Reading a nanobody interface on a Pseudomonas lipoprotein

The starting design is a 122-residue nanobody that sits side-on against the strands and neighbouring loops of a Pseudomonas lipoprotein, using its framework as well as CDR2 and CDR3.

Target sequence: MLKKMSSLFCLVLFAFALSGCGDDKGQEFVGRWTGENKTRMGKPTYVMDISKDGEVFHINLETTADIVGYGKMKKDLQRLEAKAESDSVLSMAGGLATMRLEGKVIHFDGTTYSRSK

Starting design: EVQLLESGGGEVQPGGSLRLSCAASGFFISTLGMSWYRQAPGKQREWVSTILRDGSTEYAESVKGRFTISRDNAKNTLYLQMSSLRAEDTAVYYCAKPGPFASSFSFFSFSWGQGTLVTVKP

The two are predicted to dock like this:
Amino acid sequence: MLKKMSSLFCLVLFAFALSGCGDDKGQEFVGRWTGENKTRMGKPTYVMDISKDGEVFHINLETTADIVGYGKMKKDLQRLEAKAESDSVLSMAGGLATMRLEGKVIHFDGTTYSRSK
Amino acid sequence: EVQLLESGGGEVQPGGSLRLSCAASGFFISTLGMSWYRQAPGKQREWVSTILRDGSTEYAESVKGRFTISRDNAKNTLYLQMSSLRAEDTAVYYCAKPGPFASSFSFFSFSWGQGTLVTVKP
């Protein structure tokens, strides 16, 4: 009985320790970020919700823009995956693009994002 | 001028296979990365797979090991081989060309095809 309790207890402690240790690369990206830009095609606004599951980052990107070009705002939603290249760089959509964390802002696709609330 | 024509969708049973094609015109697919996306009814469009200019490939976690992206540069055609299909793979599949900066991801610069429907039904 003590041997079985010790084995189960060690497994639980080991699992928690592994979860807390070495799983923080890119953790500062996690959260809700907002950005805004001015383009020749309008003034889009962006919301990124970034979460981490193991070593994979999930990104819900919401864009609100005048997609048809005459003042009618539409929302577009996109779900992406990313991996951390460093504490300050995510590789997006299989390496097609990157985002960079610098101080308290994210730089991605020509837009600067600030953490929401 | 830029056109992307997806084909090869259809109805398939769980565990089945399909091969999607995307015929591109107006640009050479060899000069940039190409991606597949999918959108199920009532859900957001999600990234599935990318093949980069150098031929390296990446996959979303939900399809890794089941889907294979490839291309034939001579035919200017992108492919997605799908196997071990599941109900959650039911979606319209889109091939995607990034904007004028080949190494950059830009939501506003993506060119999309009309899509091809994949239905996985028991």
């Amino acid at each position: 009985m003590l041997k079985k309790m010790s084995s189960l207890f060690c497994l639980v402690l080991f699992a928690f320790a592994l979860s807390g240790c070495g799983d923080d690369k890119g953790q500062e990206f996690v959260g809700r970020w907002t950005g805004e830009n001015k383009t020749r095609m309008g003034k889009p606004t962006y919301v990124m919700d970034i979460s981490k599951d193991g070593e994979v980052f999930h990104i819900n990107l919401e864009t609100t823009a005048d997609i048809v070009g005459y003042g009618k705002m539409k929302k577009d939603l996109q779900r992406l995956e990313a991996k951390a290249e460093s504490d300050s760089v995510l590789s997006m959509a299989g390496g097609l693009a990157t985002m960079r964390l610098e101080g308290k802002v994210i730089h991605f696709d020509g837009t600067t994002y600030s953490r929401s609330k | 001028e830029v056109q992307l024509l997806e084909s090869g969708g259809g109805e398939v049973q769980p565990g089945g296979s399909l091969r999607l094609s995307c015929a591109a015109s107006g640009f050479f697919i060899s000069t940039l990365g190409m991606s597949w996306y999918r959108q199920a009814p009532g859900k957001q469009r999600e990234w599935v797979s990318t093949i980069l200019r150098d031929g390296s490939t990446e996959y979303a976690e939900s399809v890794k090991g089941r889907f294979t992206i490839s291309r034939d540069n001579a035919k200017n055609t992108l492919y997605l081989q799908m196997s071990s299909l599941r109900a959650e793979d039911t979606a319209v599949y889109y091939c995607a060309k990034p904007g004028p900066f080949a190494s950059s991801f830009s939501f506003f610069s993506f060119s999309w095809g009309q899509g091809t429907l994949v239905t996985v039904k028991p």

Numbering runs sequentially along each chain and follows no antibody scheme. Every structure and outcome here is computed, and none is confirmed by experiment.

In the binder's framework, R45 and W47 hydrogen-bond backbone to backbone with target R79, Y37 and W47 rest against target L80, and Q44 hydrogen-bonds to target N60. In CDR2, T50 meets target A93 and L96, L52 lies over target G95, and E58 forms a salt bridge with target K83. In CDR3, F105 nestles among target L80, A97 and F108, while the binder's F107 and F108 lie along the target's strands.

Each variant is compared with the reference, the best design up to that point. Replacements are always in the binder.

Is binding lost with L to D at position 52? Yes, predicted binding declines sharply. Leucine covers target G95, whereas the aspartate variant cannot be placed reliably on the target. Glycine offers mostly backbone, so a charge here probably gives up water without finding a partner.

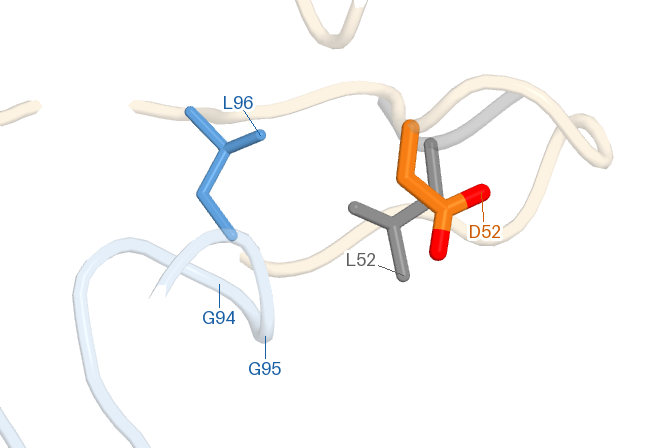
L to D at position 52 is shown near target G94, G95 and L96, with the old side chain gray, the new one orange and the target's residues blue. In every panel, a dashed line is a polar contact in that particular model; the text counts only contacts that most of the models share.

Would the variant with L to R at position 52 bind better or worse than the reference? Far worse, by prediction. The contact with target G95 gives way to an uncertain placement. Since both charges fare badly, the likely preference is for a nonpolar side chain.

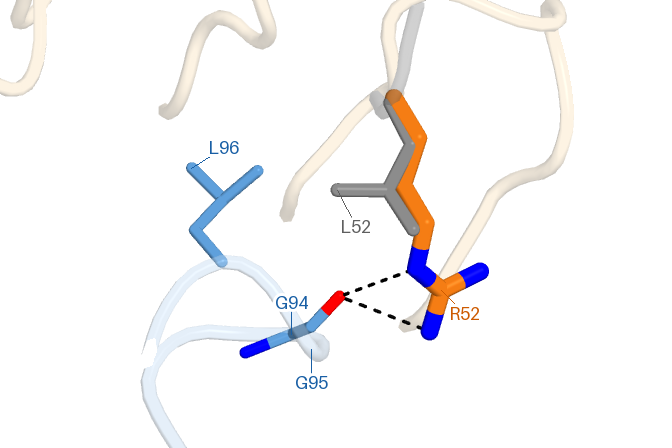
L to R at position 52 appears beside target G94, G95 and L96.

If we introduce F to P at position 107, should we expect the binder to improve? Yes, improvement is expected, and this variant becomes the reference. Phenylalanine lies against target D76 and Q78; proline keeps D76 and trades Q78 for T63. Nearby, binder S104 gains a backbone hydrogen bond to target D109. Proline restricts the backbone, so it may hold CDR3 in a shape that suits this surface.

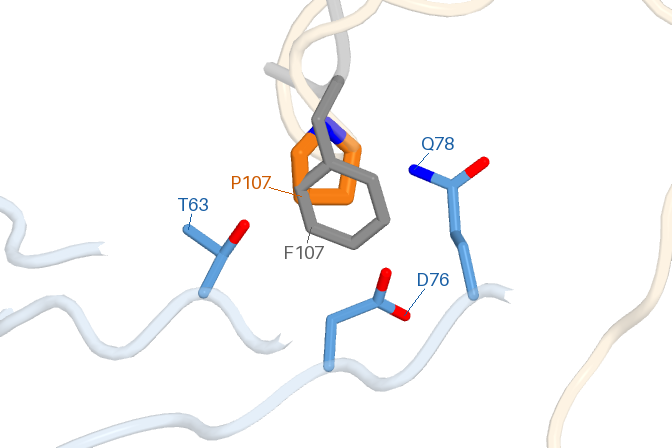
F to P at position 107 is drawn with target T63, D76 and Q78.

Do F to N at position 105, S to Y at 106 and P to H at 107 render the binder less effective? Yes, much less effective in the model, with no dependable pose. In the reference, F105 fits among target L80, A93, L96, A97 and F108, the backbones of F105 and S106 bond to target D109, and P107 meets target T63 and D76. Asparagine seems a poor filling for that nonpolar pocket, though the replacements cannot be judged separately.

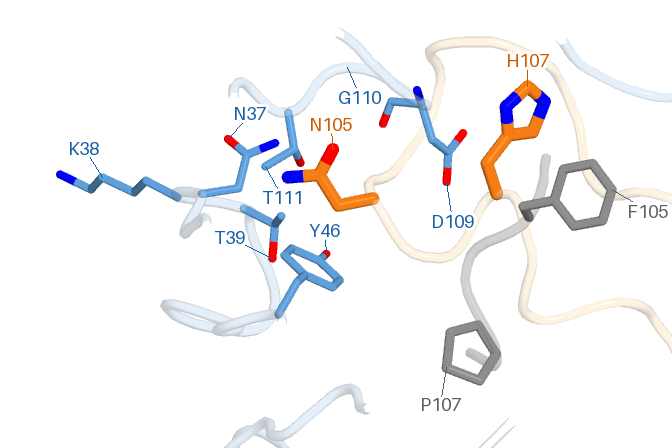
F to N at position 105 and P to H at 107 are overlaid on the reference pose, with target residues including K38, Y46 and D109.

Is combining P to V at position 98, A to L at 102 and S to G at 104 harmful or helpful? Very harmful, the prediction suggests. Beforehand, P98 grazes target L96, A102 grazes target D109 and G110, and the S104 backbone bonds to D109. Afterwards, the binder's position is unresolved. Removing proline and adding glycine could loosen the loop, and leucine could crowd it.

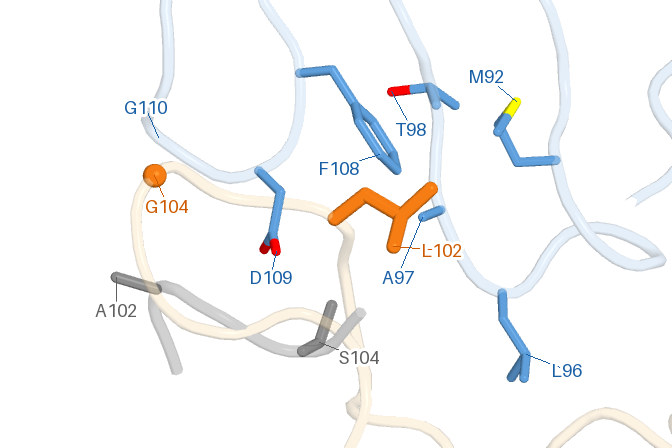
A to L at position 102 and S to G at 104 are overlaid on the reference pose near target L96, D109 and G110.

Is binding lost with A to G at position 102, S to T at 103 and P to F at 107? Yes, computed binding declines. A102 and S103 lightly brush target D109, and P107 rests on target T63 and D76, but none of their replacements keeps a consistent contact. The bond from binder S104 to target D109 also disappears. That bond arrives with proline and leaves with it, which fits a loop-shaping role, although the other replacements may contribute.

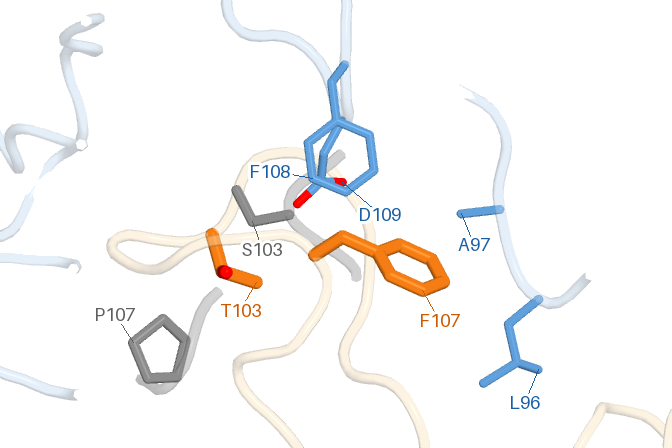
P to F at position 107 and S to T at 103 appear near target L96, A97, F108 and D109, with the reference overlaid on the variant's pose.

Would the variant with F to Y at position 105 bind better or worse? Far worse than the reference, according to the model. Phenylalanine occupies the pocket around target L80, A97 and F108, while tyrosine leaves no trustworthy pose. Only a hydroxyl is added, which suggests that the pocket lacks either room or a hydrogen-bond partner for it.

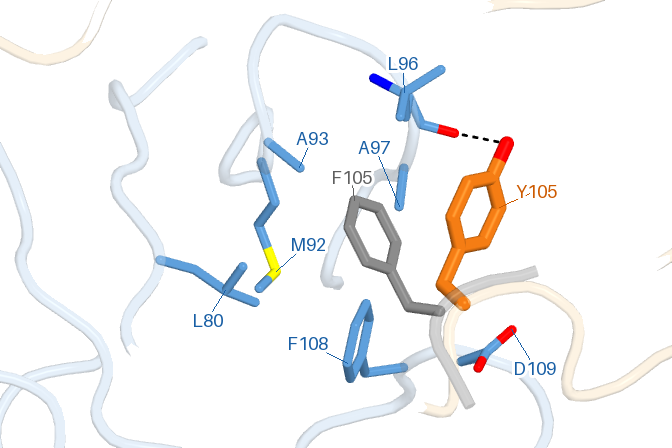
F to Y at position 105 is shown among target L80, A93, L96, A97 and F108.

If we introduce E to G at position 58, should we expect improvement? No, expect a steep decline. Glutamate pairs with target K83 and leans on target G94; with glycine, the complex is poorly defined. Losing the salt bridge is a plausible cause, especially as binder K64 puts another positive charge near target K83.

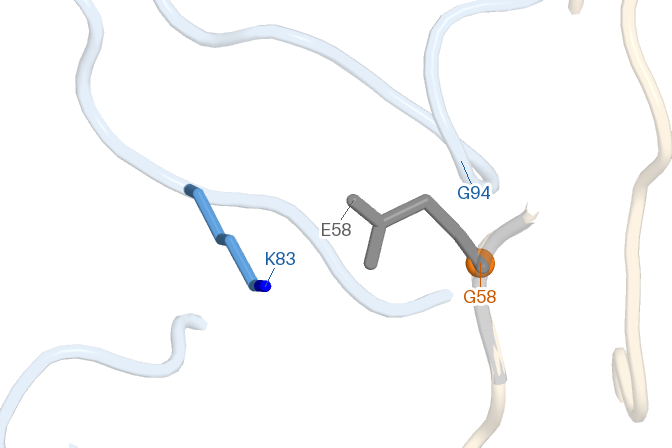
E to G at position 58 is overlaid on the reference pose beside target K83 and G94.

Does S to D at position 103 render the binder less effective? No, it is predicted to be more effective, and D103 joins P107 in the reference. Serine and aspartate both make only glancing contact with target D109. The contacts do not explain this gain, which brings two acidic residues near each other.

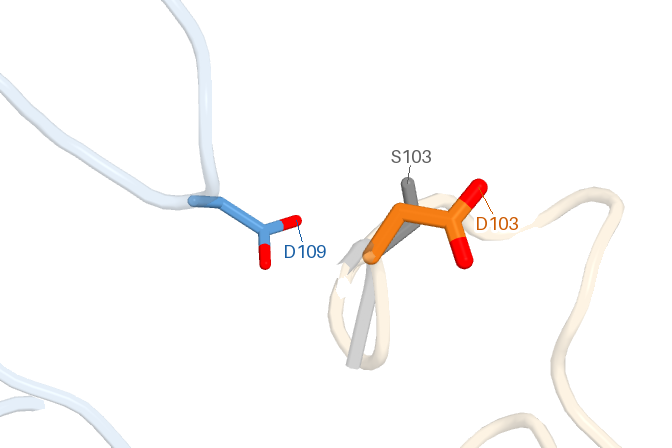
S to D at position 103 is drawn next to target D109.

Is combining E to S at position 58, F to Y at 101 and P to F at 107 harmful or helpful? Strongly harmful, as modelled. Serine still touches target G94 but loses the salt bridge to target K83, and position 101 has no lasting contact either way. Position 107 leaves target T63 and D76 for L96, A97 and D109, suggesting a rearranged loop. The missing charge pair, the rearrangement or both could be responsible.

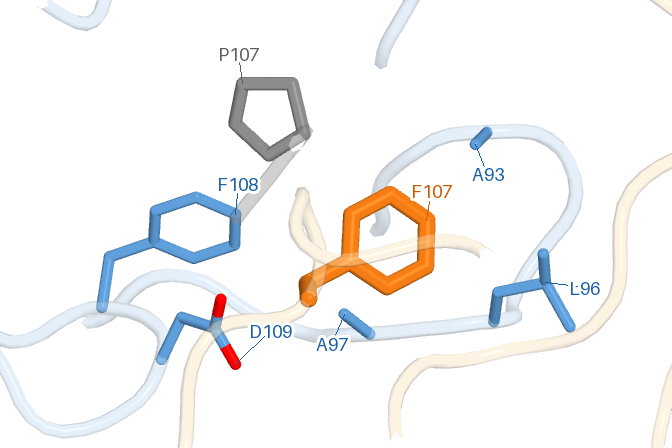
P to F at position 107 appears near target L96, A97 and D109, with the reference overlaid on the variant's pose.

Is binding lost with L to R at position 52, now that P107 and D103 are present? Yes, predicted binding again falls a long way. Leucine here covers both target G95 and L96, and arginine yields no reliable arrangement. The gains in CDR3 apparently cannot offset a long, charged side chain on this patch.

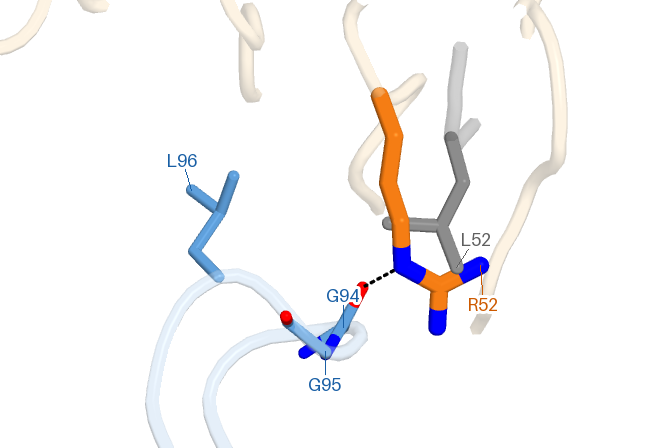
L to R at position 52 is shown against target G94, G95 and L96.

Would a variant with G to M at position 33, Y to K at 59 and F to D at 105 bind better or worse? Far worse in the prediction, which cannot settle its placement. In the reference, G33 just reaches target L96, Y59 just reaches target E81, and F105 fills the nonpolar pocket. Burying aspartate there is probably costly, though this variant does not isolate it.

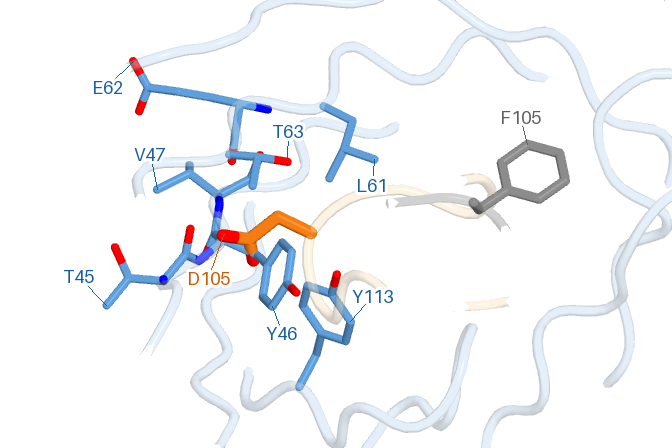
F to D at position 105 is overlaid on the reference pose, with target residues including Y46, L61 and T63.

If we introduce L to A at position 52, should the binder improve? No, expect a large decline. Leucine spans target G95 and L96, whereas the alanine variant has no convincing pose. Alanine is uncharged, so charge alone cannot account for the results at this position. Leucine's reach seems to matter along with its nonpolar character.

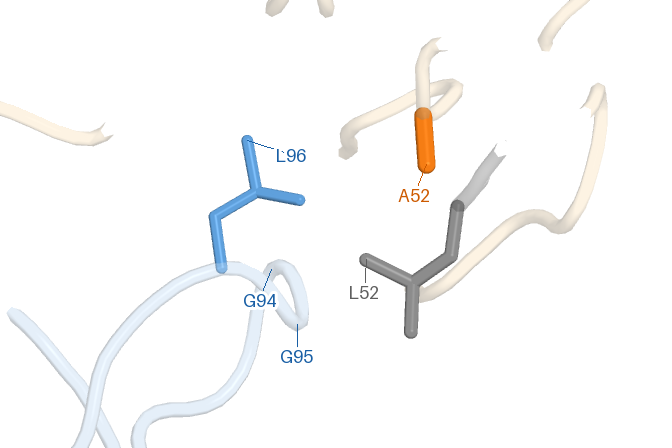
L to A at position 52 appears with target G94, G95 and L96.

Do F to T at position 28, L to Y at 32 and E to D at 58 render the binder less effective? No, it is computed to be more effective, and all three pass into the reference. Positions 28 and 32, in CDR1, make no persistent target contact before or after. Aspartate preserves the salt bridge to target K83 and the contact with target G94. The shorter acid may fit more neatly, or CDR1 may help indirectly, but the contacts do not settle which.

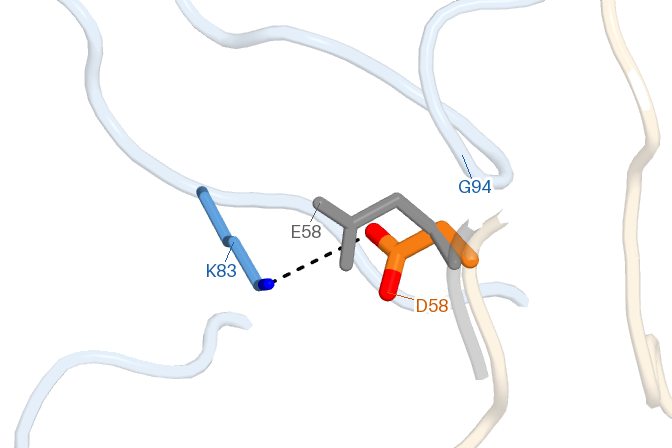
E to D at position 58 is drawn beside target K83 and G94.

Is combining P to A at position 98, P to L at 107 and F to M at 108 harmful or helpful? Very harmful, by prediction, and the pose becomes uncertain. In the reference, P98 skims target L96, P107 rests on target D76, and binder F108 spreads across target T63, A65, I67, K74 and D76. Removing both prolines may relax the loop, while methionine lacks the ring's broad, flat face.

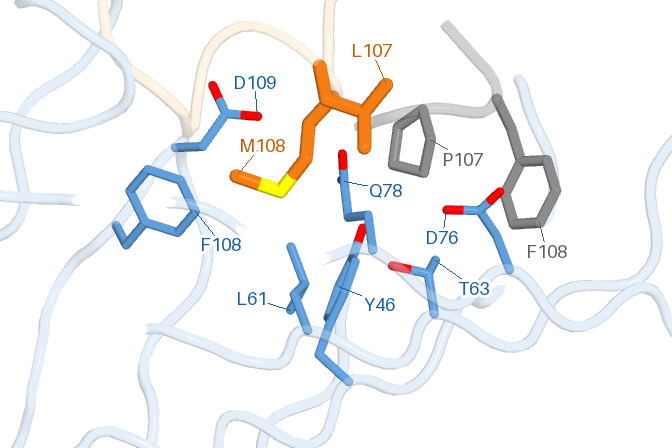
F to M at position 108 and P to L at 107 are overlaid on the reference pose near target T63, D76 and Q78.

Is binding lost with D to Y at position 58, D to F at 103 and F to D at 105? Yes, modelled binding drops steeply, and no clear pose emerges. The variant removes the acid paired with target K83, the aspartate beside target D109 and the ring in the pocket. Earlier single replacements show that each position is sensitive, so any could contribute.

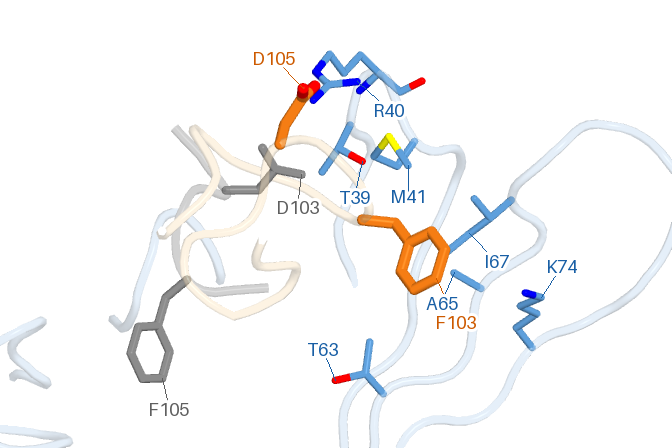
F to D at position 105 and D to F at 103 are overlaid on the reference pose, with target residues including M41, T63 and I67.

Would a variant with L to R at position 52, D to G at 103 and P to F at 107 bind better or worse? Far worse than the reference is the expectation. L52 covers target G95 and L96, D103 brushes target D109 and P107 meets target D76, but their replacements leave the binder without an assured position. Arginine at 52 has this effect even alone, so the share of the other two is unclear.

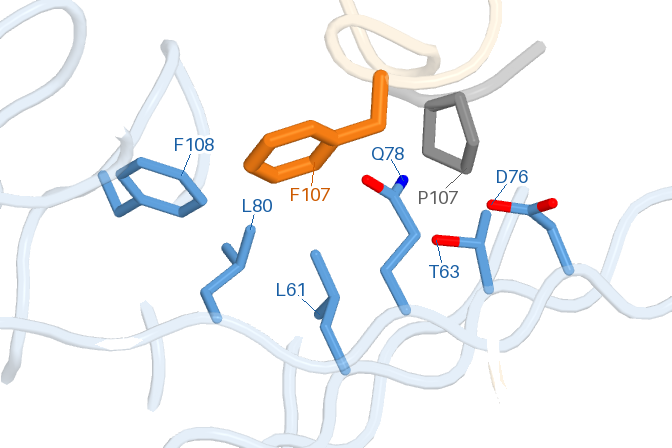
P to F at position 107 is shown near target T63, D76 and Q78.

The best design overall carries F to T at position 28, L to Y at 32, E to D at 58, S to D at 103 and F to P at 107. It is predicted to bind far better than the start, and its interface is modelled with confidence.

Final design: EVQLLESGGGEVQPGGSLRLSCAASGFTISTYGMSWYRQAPGKQREWVSTILRDGSTDYAESVKGRFTISRDNAKNTLYLQMSSLRAEDTAVYYCAKPGPFADSFSPFSFSWGQGTLVTVKP

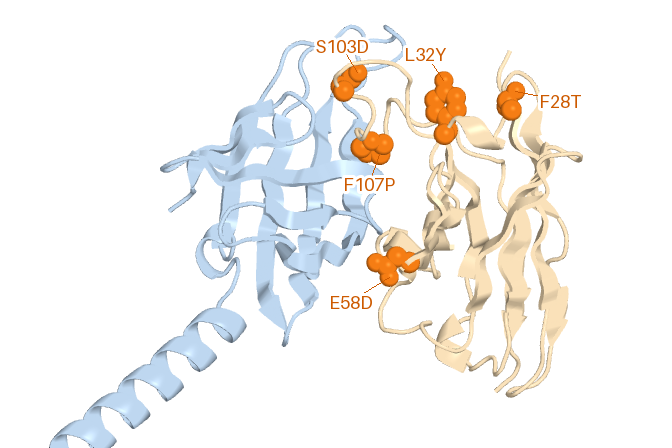
The whole final complex has the target in pale blue and the binder in pale orange, with side chains that differ from the start as orange spheres.

Against this target, the predictions favor phenylalanine at binder position 105, in the pocket formed by target L80, A93, L96, A97 and F108. They also favor leucine at 52 over target G95 and L96, and an acid at 58 facing target K83. Either acid makes that salt bridge, and aspartate's possible advantage cannot be separated from the CDR1 replacements.

In CDR3, they favor proline at 107 and, for unclear reasons, aspartate at 103, with the backbone of residues 104 to 106 bonding to target D109. Binder F108 provides broad packing, while Y37, Q44, R45, W47 and T50 complete the interface, though none of these is tested alone. The predictions argue against a charged or small side chain at 52, losing the acid at 58, returning to phenylalanine at 107, and adding polarity at 105, even a single hydroxyl.